Recognition of urease subunit gamma by a nanobody

Target, urease subunit gamma from Blochmanniella pennsylvanica: MKLLPREKDKLLLFTAALLAEKRRNRGLKLNYPEAIALISAVILEGAREGKSVAELMDVGKNVLTRDDVMIGVPEMITNVQVEATFSDGTKLVTVHDPII

Starting nanobody: QVQLQESGGGLVQAGGSLRLSCAASGRTALLLTMGWFRQAPGKEREFVATVGWILGSTVYADFVKGRFTLSRDNAKNMVYLQMNSLKPEDTAVYYCGASKRYGGNFRVEDVDYWGQGTQVTVSS

In silico complex, binder last:
Amino acid sequence: MKLLPREKDKLLLFTAALLAEKRRNRGLKLNYPEAIALISAVILEGAREGKSVAELMDVGKNVLTRDDVMIGVPEMITNVQVEATFSDGTKLVTVHDPII
Amino acid sequence: QVQLQESGGGLVQAGGSLRLSCAASGRTALLLTMGWFRQAPGKEREFVATVGWILGSTVYADFVKGRFTLSRDNAKNMVYLQMNSLKPEDTAVYYCGASKRYGGNFRVEDVDYWGQGTQVTVSS
């Protein structure tokens, strides 16, 4: 059985996010791709657990703080957009300025 | 509007084990981290262990040194702390804490909701 391209992309994202989370938990400052991966994966998994778009927009702002990332990364991430599957369809979740 | 209820504390001899439980109820949908802190008499409350609710990653304080294991039951909104090889130095009130912030090494000020605490006493 072969996964769809979007399914492969989500698995790769999840793998990158797990590595990023391990690095953050060891006290390393995350770079731009690591921060994006972790925020995006938390949103995807939250949707899979049944959280609403509105809840996930709030969740996405609570994943990383400025102290968790390298200097300049918060300003590089103006938004994170994640296409996630909900019980009533696939929807786009957009989180603006997720790292304050 | 989140309530945390600890259980499982008590008196145990050094080298013994205890299992603490914490149940979360109320408006739990936005909770992203749950875990344990402890406070010995005359000391400040300190981080013990946390689990990130979505991805399941655990973080332990250095003094744990593999003696404690944190686990969770997402369906019941519960976390458990299995404490093995207990030492008299582990004597404290153990508090369950929960946060709307995801993961990491939680400081006391990062916790949004606290339980009432459960006493753990380790005798020599």

The site was mostly helical, mixing hydrophobic residues with acidic and other polar ones. From CDR1, Ala29, Leu30 and Leu32 met the target's Lys51, Glu55, Val59 and Asn62. From CDR2, Ile54 and Leu55 lay against target Val42 and Glu45, while Ser57 hydrogen-bonded to target Glu21. From CDR3, Arg101 touched target Thr65, and Tyr102 engaged target Glu21, Arg24, Val42, Asn62 and Val63.

Numbering is sequential along each chain and follows no antibody scheme. Nothing was assayed: all structures and effects on binding were a model's predictions. Each variant was built on the best design so far, called the current lead.

1. L30T/Y102L/G104A decreased predicted affinity relative to the starting design. Leu102 kept the tyrosine's backbone hydrogen bonds to target Arg24 and Asn62 and reached Leu38, but gave up the hydrogen bond to Glu21 and the contact with Val42. Thr30 lost the leucine's contact with target Glu55, while Ala104 met target Asn25. Elsewhere, Ala29 and Leu55 lost interactions, so no single cause stood out.

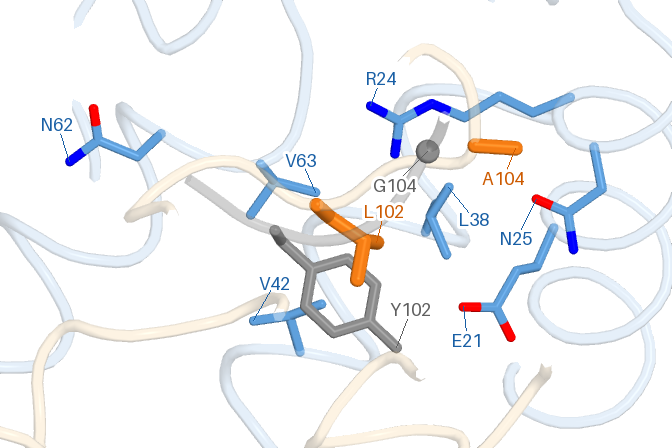
Y102L/G104A near target Glu21, Arg24, Asn25 and Leu38, with old side chains gray, new ones orange and target residues blue. The close-ups each come from a single predicted structure, whose polar contacts are dashed; only those that persist from model to model count as bonds in the text.

2. L30T/Y102L/G103Y increased predicted affinity and became the current lead. Thr30 and Leu102 behaved as in variant 1, so the difference lay in adding Tyr103, retaining Gly104, or both. Like the glycine before it, Tyr103 only grazed target Arg24, and its contacts did not explain the gain. It may have helped that Ala29 kept its backbone hydrogen bond to target Lys51 and now also lay against Glu55.

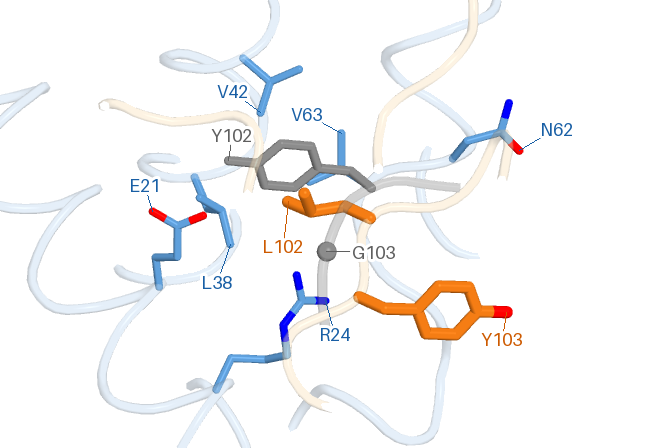
Y102L/G103Y with target Glu21, Arg24, Leu38, Asn62 and Val63.

3. With K100T/G104A/D112E, predicted affinity decreased sharply. Lys100 had been at the fringe of target Asp58 and Asn62, whereas Thr100 brushed only the latter. Ala104 sat closer to target Arg24 and Asn25, Leu102 lost target Leu38, and position 112 remained outside the interface. Removing a positive charge near an aspartate was a plausible cost, though it was not tested alone.

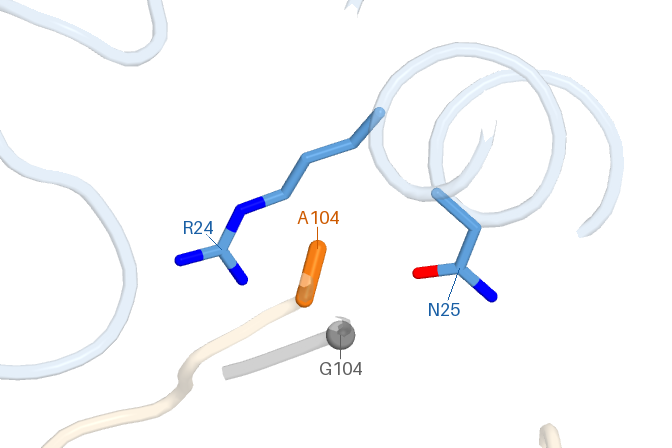
G104A beside target Arg24 and Asn25.

4. L32H/I54L/R101H brought a large decrease in predicted affinity, and the binder could not be placed reliably. In the current lead, Leu32 rested on target Val59, Asn62 and Val63, Ile54 on target Val42, and Arg101 on target Asn62 and Thr65. A polar imidazole may have suited the valines poorly, but all three loops had changed at once.

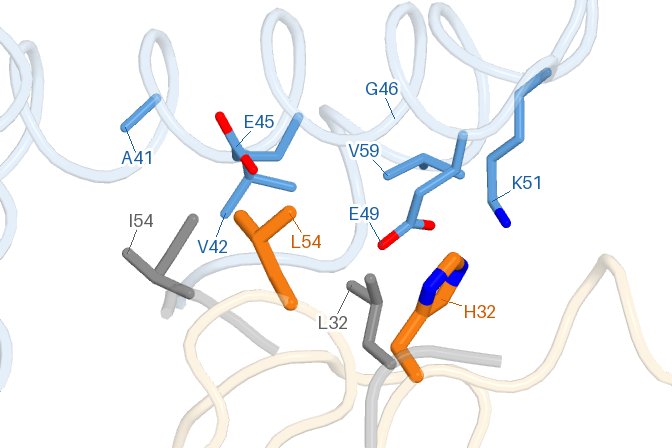
L32H/I54L with target Val42, Glu45, Lys51 and Val59.

5. The single replacement L32N greatly decreased predicted affinity. Asn32 made a hydrogen bond to the backbone of target Asn62 but lost the leucine's packing against target Val59, Asn62 and Val63. Since the two side chains are similar in size, the result suggested that this patch needed nonpolar cover, for which a new hydrogen bond was a poor exchange.

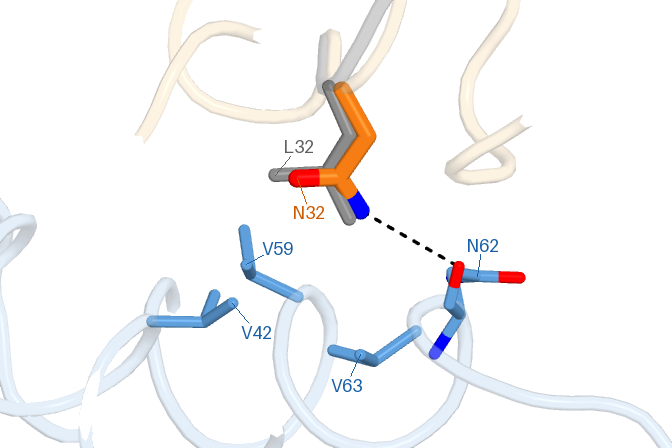
L32N among target Val42, Val59, Asn62 and Val63.

6. T30I/L102A/G104Y decreased predicted affinity steeply. Ala102 retained the backbone pairing with target Asn62, but lost the hydrogen bond to Arg24 and the packing against Leu38 and Val63. Ile30 remained peripheral. Neither the contact of Tyr104 with target Asn25 nor a new salt bridge from binder Arg27 to target Asp58 was enough to offset the losses.

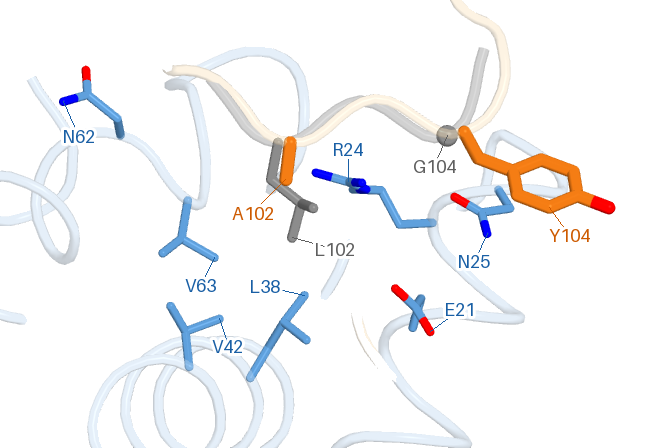
L102A/G104Y with target Arg24, Asn25, Leu38, Asn62 and Val63.

7. The single replacement G52N increased predicted affinity and was carried forward. Where glycine had scarcely reached target Glu21, the asparagine formed a hydrogen bond, its amide being a natural donor for a carboxylate. Nearby, Ile54 gained contact with target Lys51 and Leu55 recovered target Val42 and Glu45, suggesting a better-seated CDR2. These gains apparently outweighed the loss of CDR3 contacts with target Leu38 and Thr65.

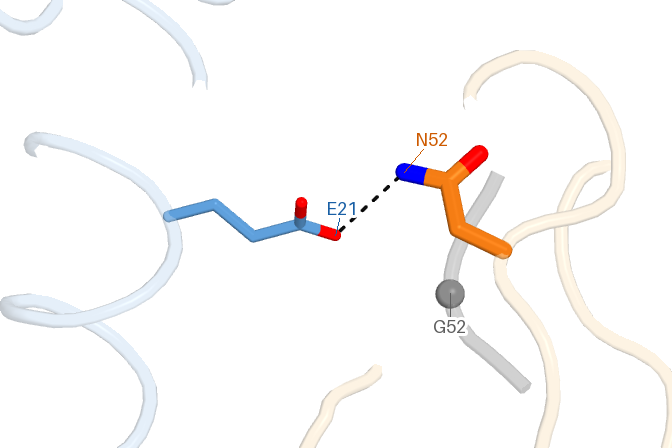
G52N beside target Glu21.

8. T33S/M34V/S57T produced an increase in predicted affinity, and all three replacements were kept. Thr57 preserved the serine's hydrogen bond to target Glu21 and added packing against it, as an extra methyl group might allow. Thr30 also settled onto target Asp58 and Val59. Positions 33 and 34 made no persistent target contact, though they could have contributed through loop shape.

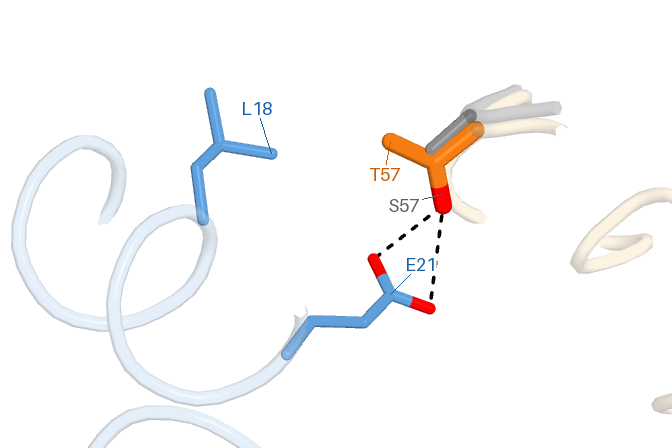
S57T with target Leu18 and Glu21.

9. After T30R/R101L, predicted affinity decreased greatly, and no dependable binding orientation emerged. Thr30 had fitted against target Asp58 and Val59, and Arg101 had hydrogen-bonded to target Asn62. A leucine side chain cannot make that bond, and arginine may have been too bulky at position 30 despite the neighboring acid.

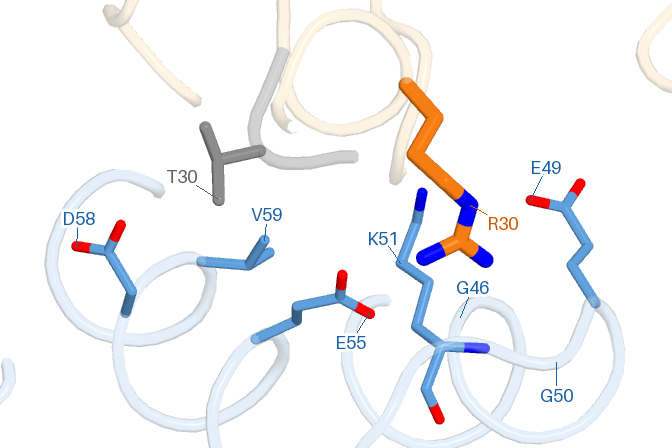
T30R laid onto the earlier design's pose, near target Glu55, Asp58 and Val59.

10. S99A/D112E increased predicted affinity, and this variant became the current lead. Neither position touched the target consistently, before or after, although Arg101 regained its contact with target Thr65. An indirect effect on the shape of CDR3 was possible, but the contacts did not reveal which replacement mattered.

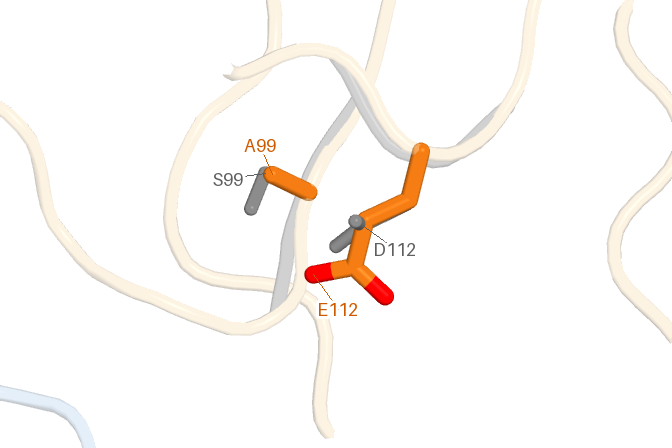
S99A/D112E, with no target residue close enough to be drawn.

11. N52F/G104A/D110N led to a decrease in predicted affinity. Phe52, which has no side-chain donor, lost the hydrogen bond to target Glu21 and lay against Asn25 instead. The backbone of binder Trp53 took up a bond to that glutamate, but Ala29 lost its own to target Lys51. Ala104 met target Arg24 and Asn25, and position 110 stayed clear of the interface. The pattern was consistent with a useful role for the Asn52 amide.

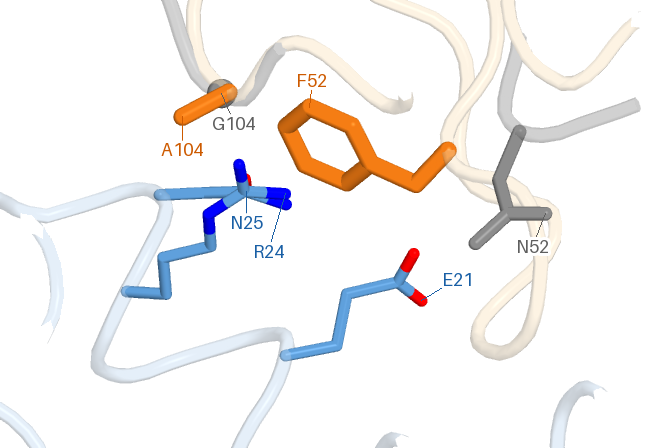
N52F/G104A with target Glu21, Arg24 and Asn25.

12. For K100R/L102G/G104A, predicted affinity decreased. Lys100 had by now formed a salt bridge with target Asp58, which arginine failed to reproduce despite its equal charge. Gly102 kept both backbone hydrogen bonds but had no side chain to cover target Val63. Ala104 touched target Arg24, and Asn52 lost its bond to target Glu21. Any of these changes could have contributed.

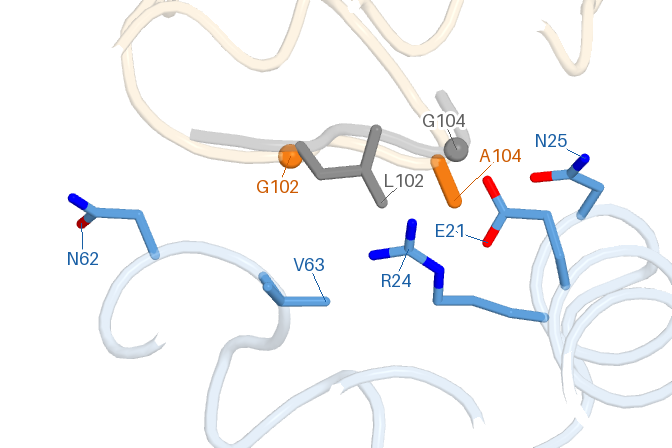
L102G/G104A with target Glu21, Arg24, Asn62 and Val63.

13. T57S/L102Y/G104A left predicted affinity essentially unchanged, and the current lead was retained. Tyr102 kept the backbone bonds and the contact with target Val63, adding hydrogen bonds to target Glu21 and Asn25. Ala104 lay against target Arg24 and Asn25. However, target Glu21 lost its bond from Asn52 and its packing with position 57, so gains and losses may have cancelled.

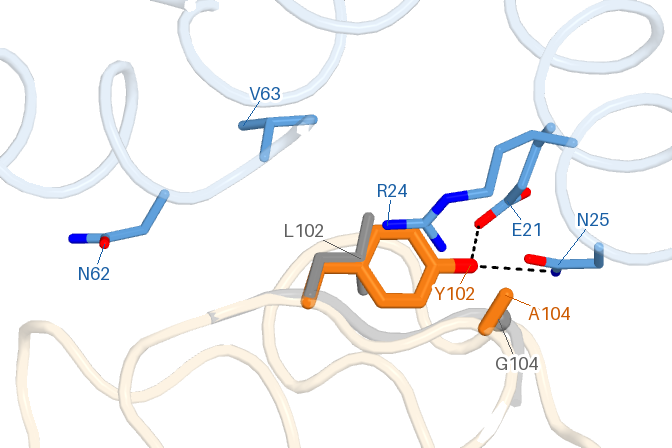
L102Y/G104A with target Glu21, Arg24, Asn25 and Val63.

14. N52K/V59A/G104S strongly decreased predicted affinity, and the binder shifted on the target. Although opposite in charge to target Glu21, Lys52 hardly touched it. Binder Ala59 lost a marginal contact with target Asn25, while Ser104 met target Arg24 and Asn25. In the new orientation Thr30, Leu32 and Ile54 parted from target Val59, Val63 and Val42, respectively, a loss of hydrophobic packing that probably mattered.

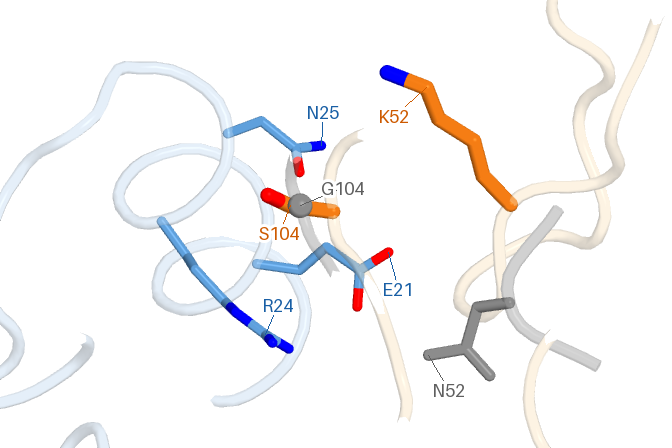
N52K/G104S with target Glu21, Arg24 and Asn25.

15. A29V/N52Y/L102K gave a large decrease in predicted affinity, with no trustworthy model of the complex. The original residues had hydrogen-bonded to target Lys51, Glu21, Arg24 and Asn62. Added bulk at binder positions 29 and 52, or a charge beside target Val63, might have been responsible, but the new contacts could not be examined.

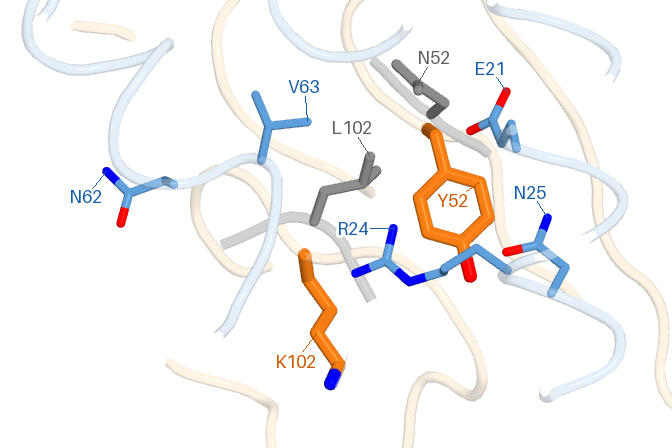
N52Y/L102K laid onto the earlier design's pose, near target Glu21, Arg24, Asn62 and Val63.

16. With N52Q/L55V/G104M, predicted affinity decreased greatly and the binder moved. Gln52, one methylene longer than asparagine, bonded to target Asn25 instead of Glu21. Val55 made a backbone hydrogen bond to target Glu21 but left the patch of Ala41, Val42 and Glu45, which binder Trp53 took over. Met104 added packing, while CDR1 lost contacts with target Lys51, Asp58 and Val59. Side-chain length appeared to matter even where chemistry was conserved.

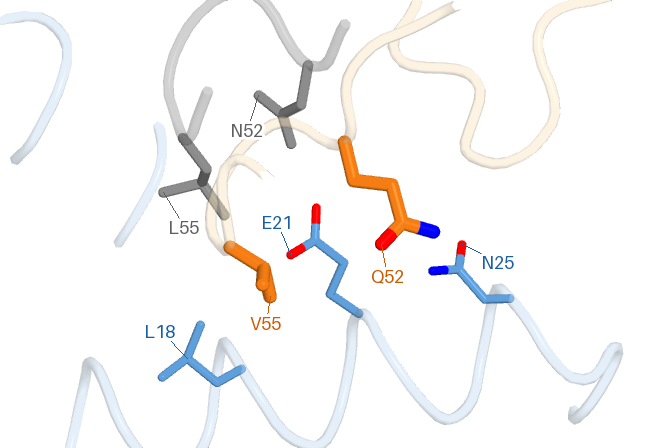
N52Q/L55V near target Leu18, Glu21 and Asn25, with the old binder laid onto the new pose.

17. A29Q/T57N/R101F sharply decreased predicted affinity and left the binding geometry uncertain. Ala29 had lain against target Glu55, Thr57 had bonded to target Glu21, and Arg101 had engaged target Asn62 and Thr65. Phenylalanine offers none of arginine's side-chain donors, but its effect could not be separated from those of the other replacements.

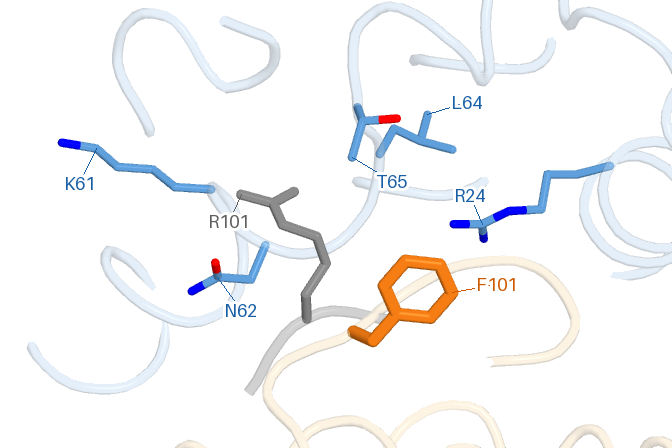
R101F laid onto the earlier design's pose, near target Lys61, Asn62 and Thr65.

18. K100R/R101F/G104L resulted in a steep decrease in predicted affinity, without a reliable placement of the binder. The replacements altered the partners of target Asp58 and Asn62 together and added bulk where glycine had skimmed target Arg24 and Asn25. Disruption of the polar contacts of CDR3 was a reasonable, though unconfirmed, explanation.

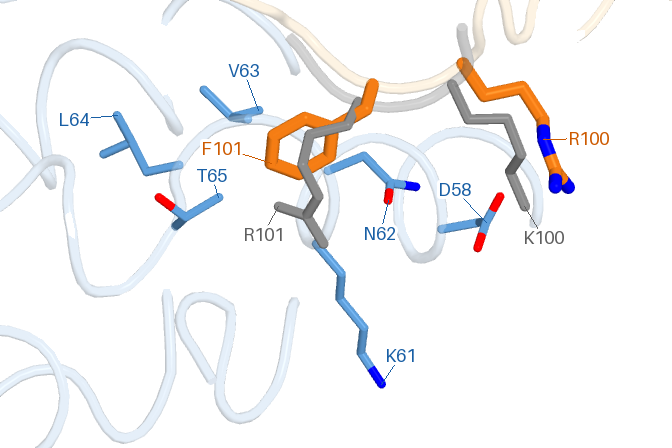
K100R/R101F with target Asp58, Lys61, Asn62 and Thr65.

The best design overall was variant 10, whose predicted affinity was far higher than that of the starting nanobody. It carried L30T/T33S/M34V/G52N/S57T/S99A/Y102L/G103Y/D112E, and its interface was modelled with confidence.

Final sequence: QVQLQESGGGLVQAGGSLRLSCAASGRTATLLSVGWFRQAPGKEREFVATVNWILGTTVYADFVKGRFTLSRDNAKNMVYLQMNSLKPEDTAVYYCGAAKRLYGNFRVEDVEYWGQGTQVTVSS

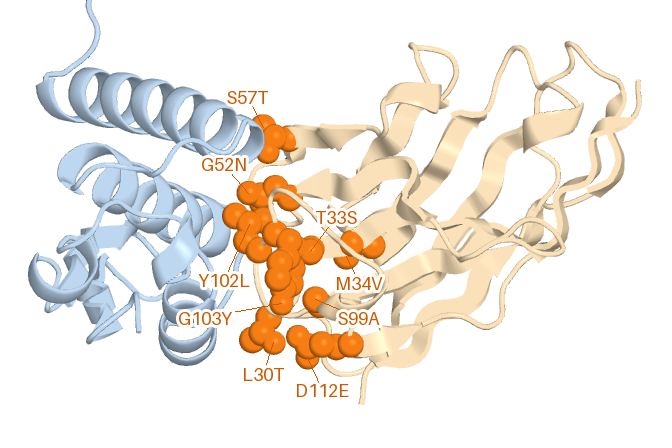
The whole final complex, with the target pale blue, the binder pale orange and side chains that differ from the start as orange spheres.

Against this target, the predictions favored aliphatic side chains over the site's valines: binder Leu32 on target Val59 and Val63, Ile54 and Leu55 on target Val42, and Leu102 on target Val63. The evidence was cleanest for Leu32. Position 102 also anchored its backbone to target Arg24 and Asn62, and appeared to accept tyrosine as well as leucine.

Around this packing, they favored polar groups of the right reach. Short neutral donors, binder Asn52 and Thr57, suited target Glu21, with the benefit isolated only for Asn52. Lys100 paired with target Asp58, Arg101 with target Asn62, and the backbone of the small Ala29 with target Lys51. The compact Thr30 fitted against target Asp58 and Val59. Framework Arg72 and Asn74, which were never varied, held target Glu49.

The predictions argued against a polar residue at binder position 32, anything larger than asparagine at 52, a tiny or charged residue at 102, and replacing Lys100 or Arg101. No variant that replaced Gly104 improved on its parent, even when it added contacts. Apart from L32N, these cautions rested on combined replacements, and their individual costs remained uncertain.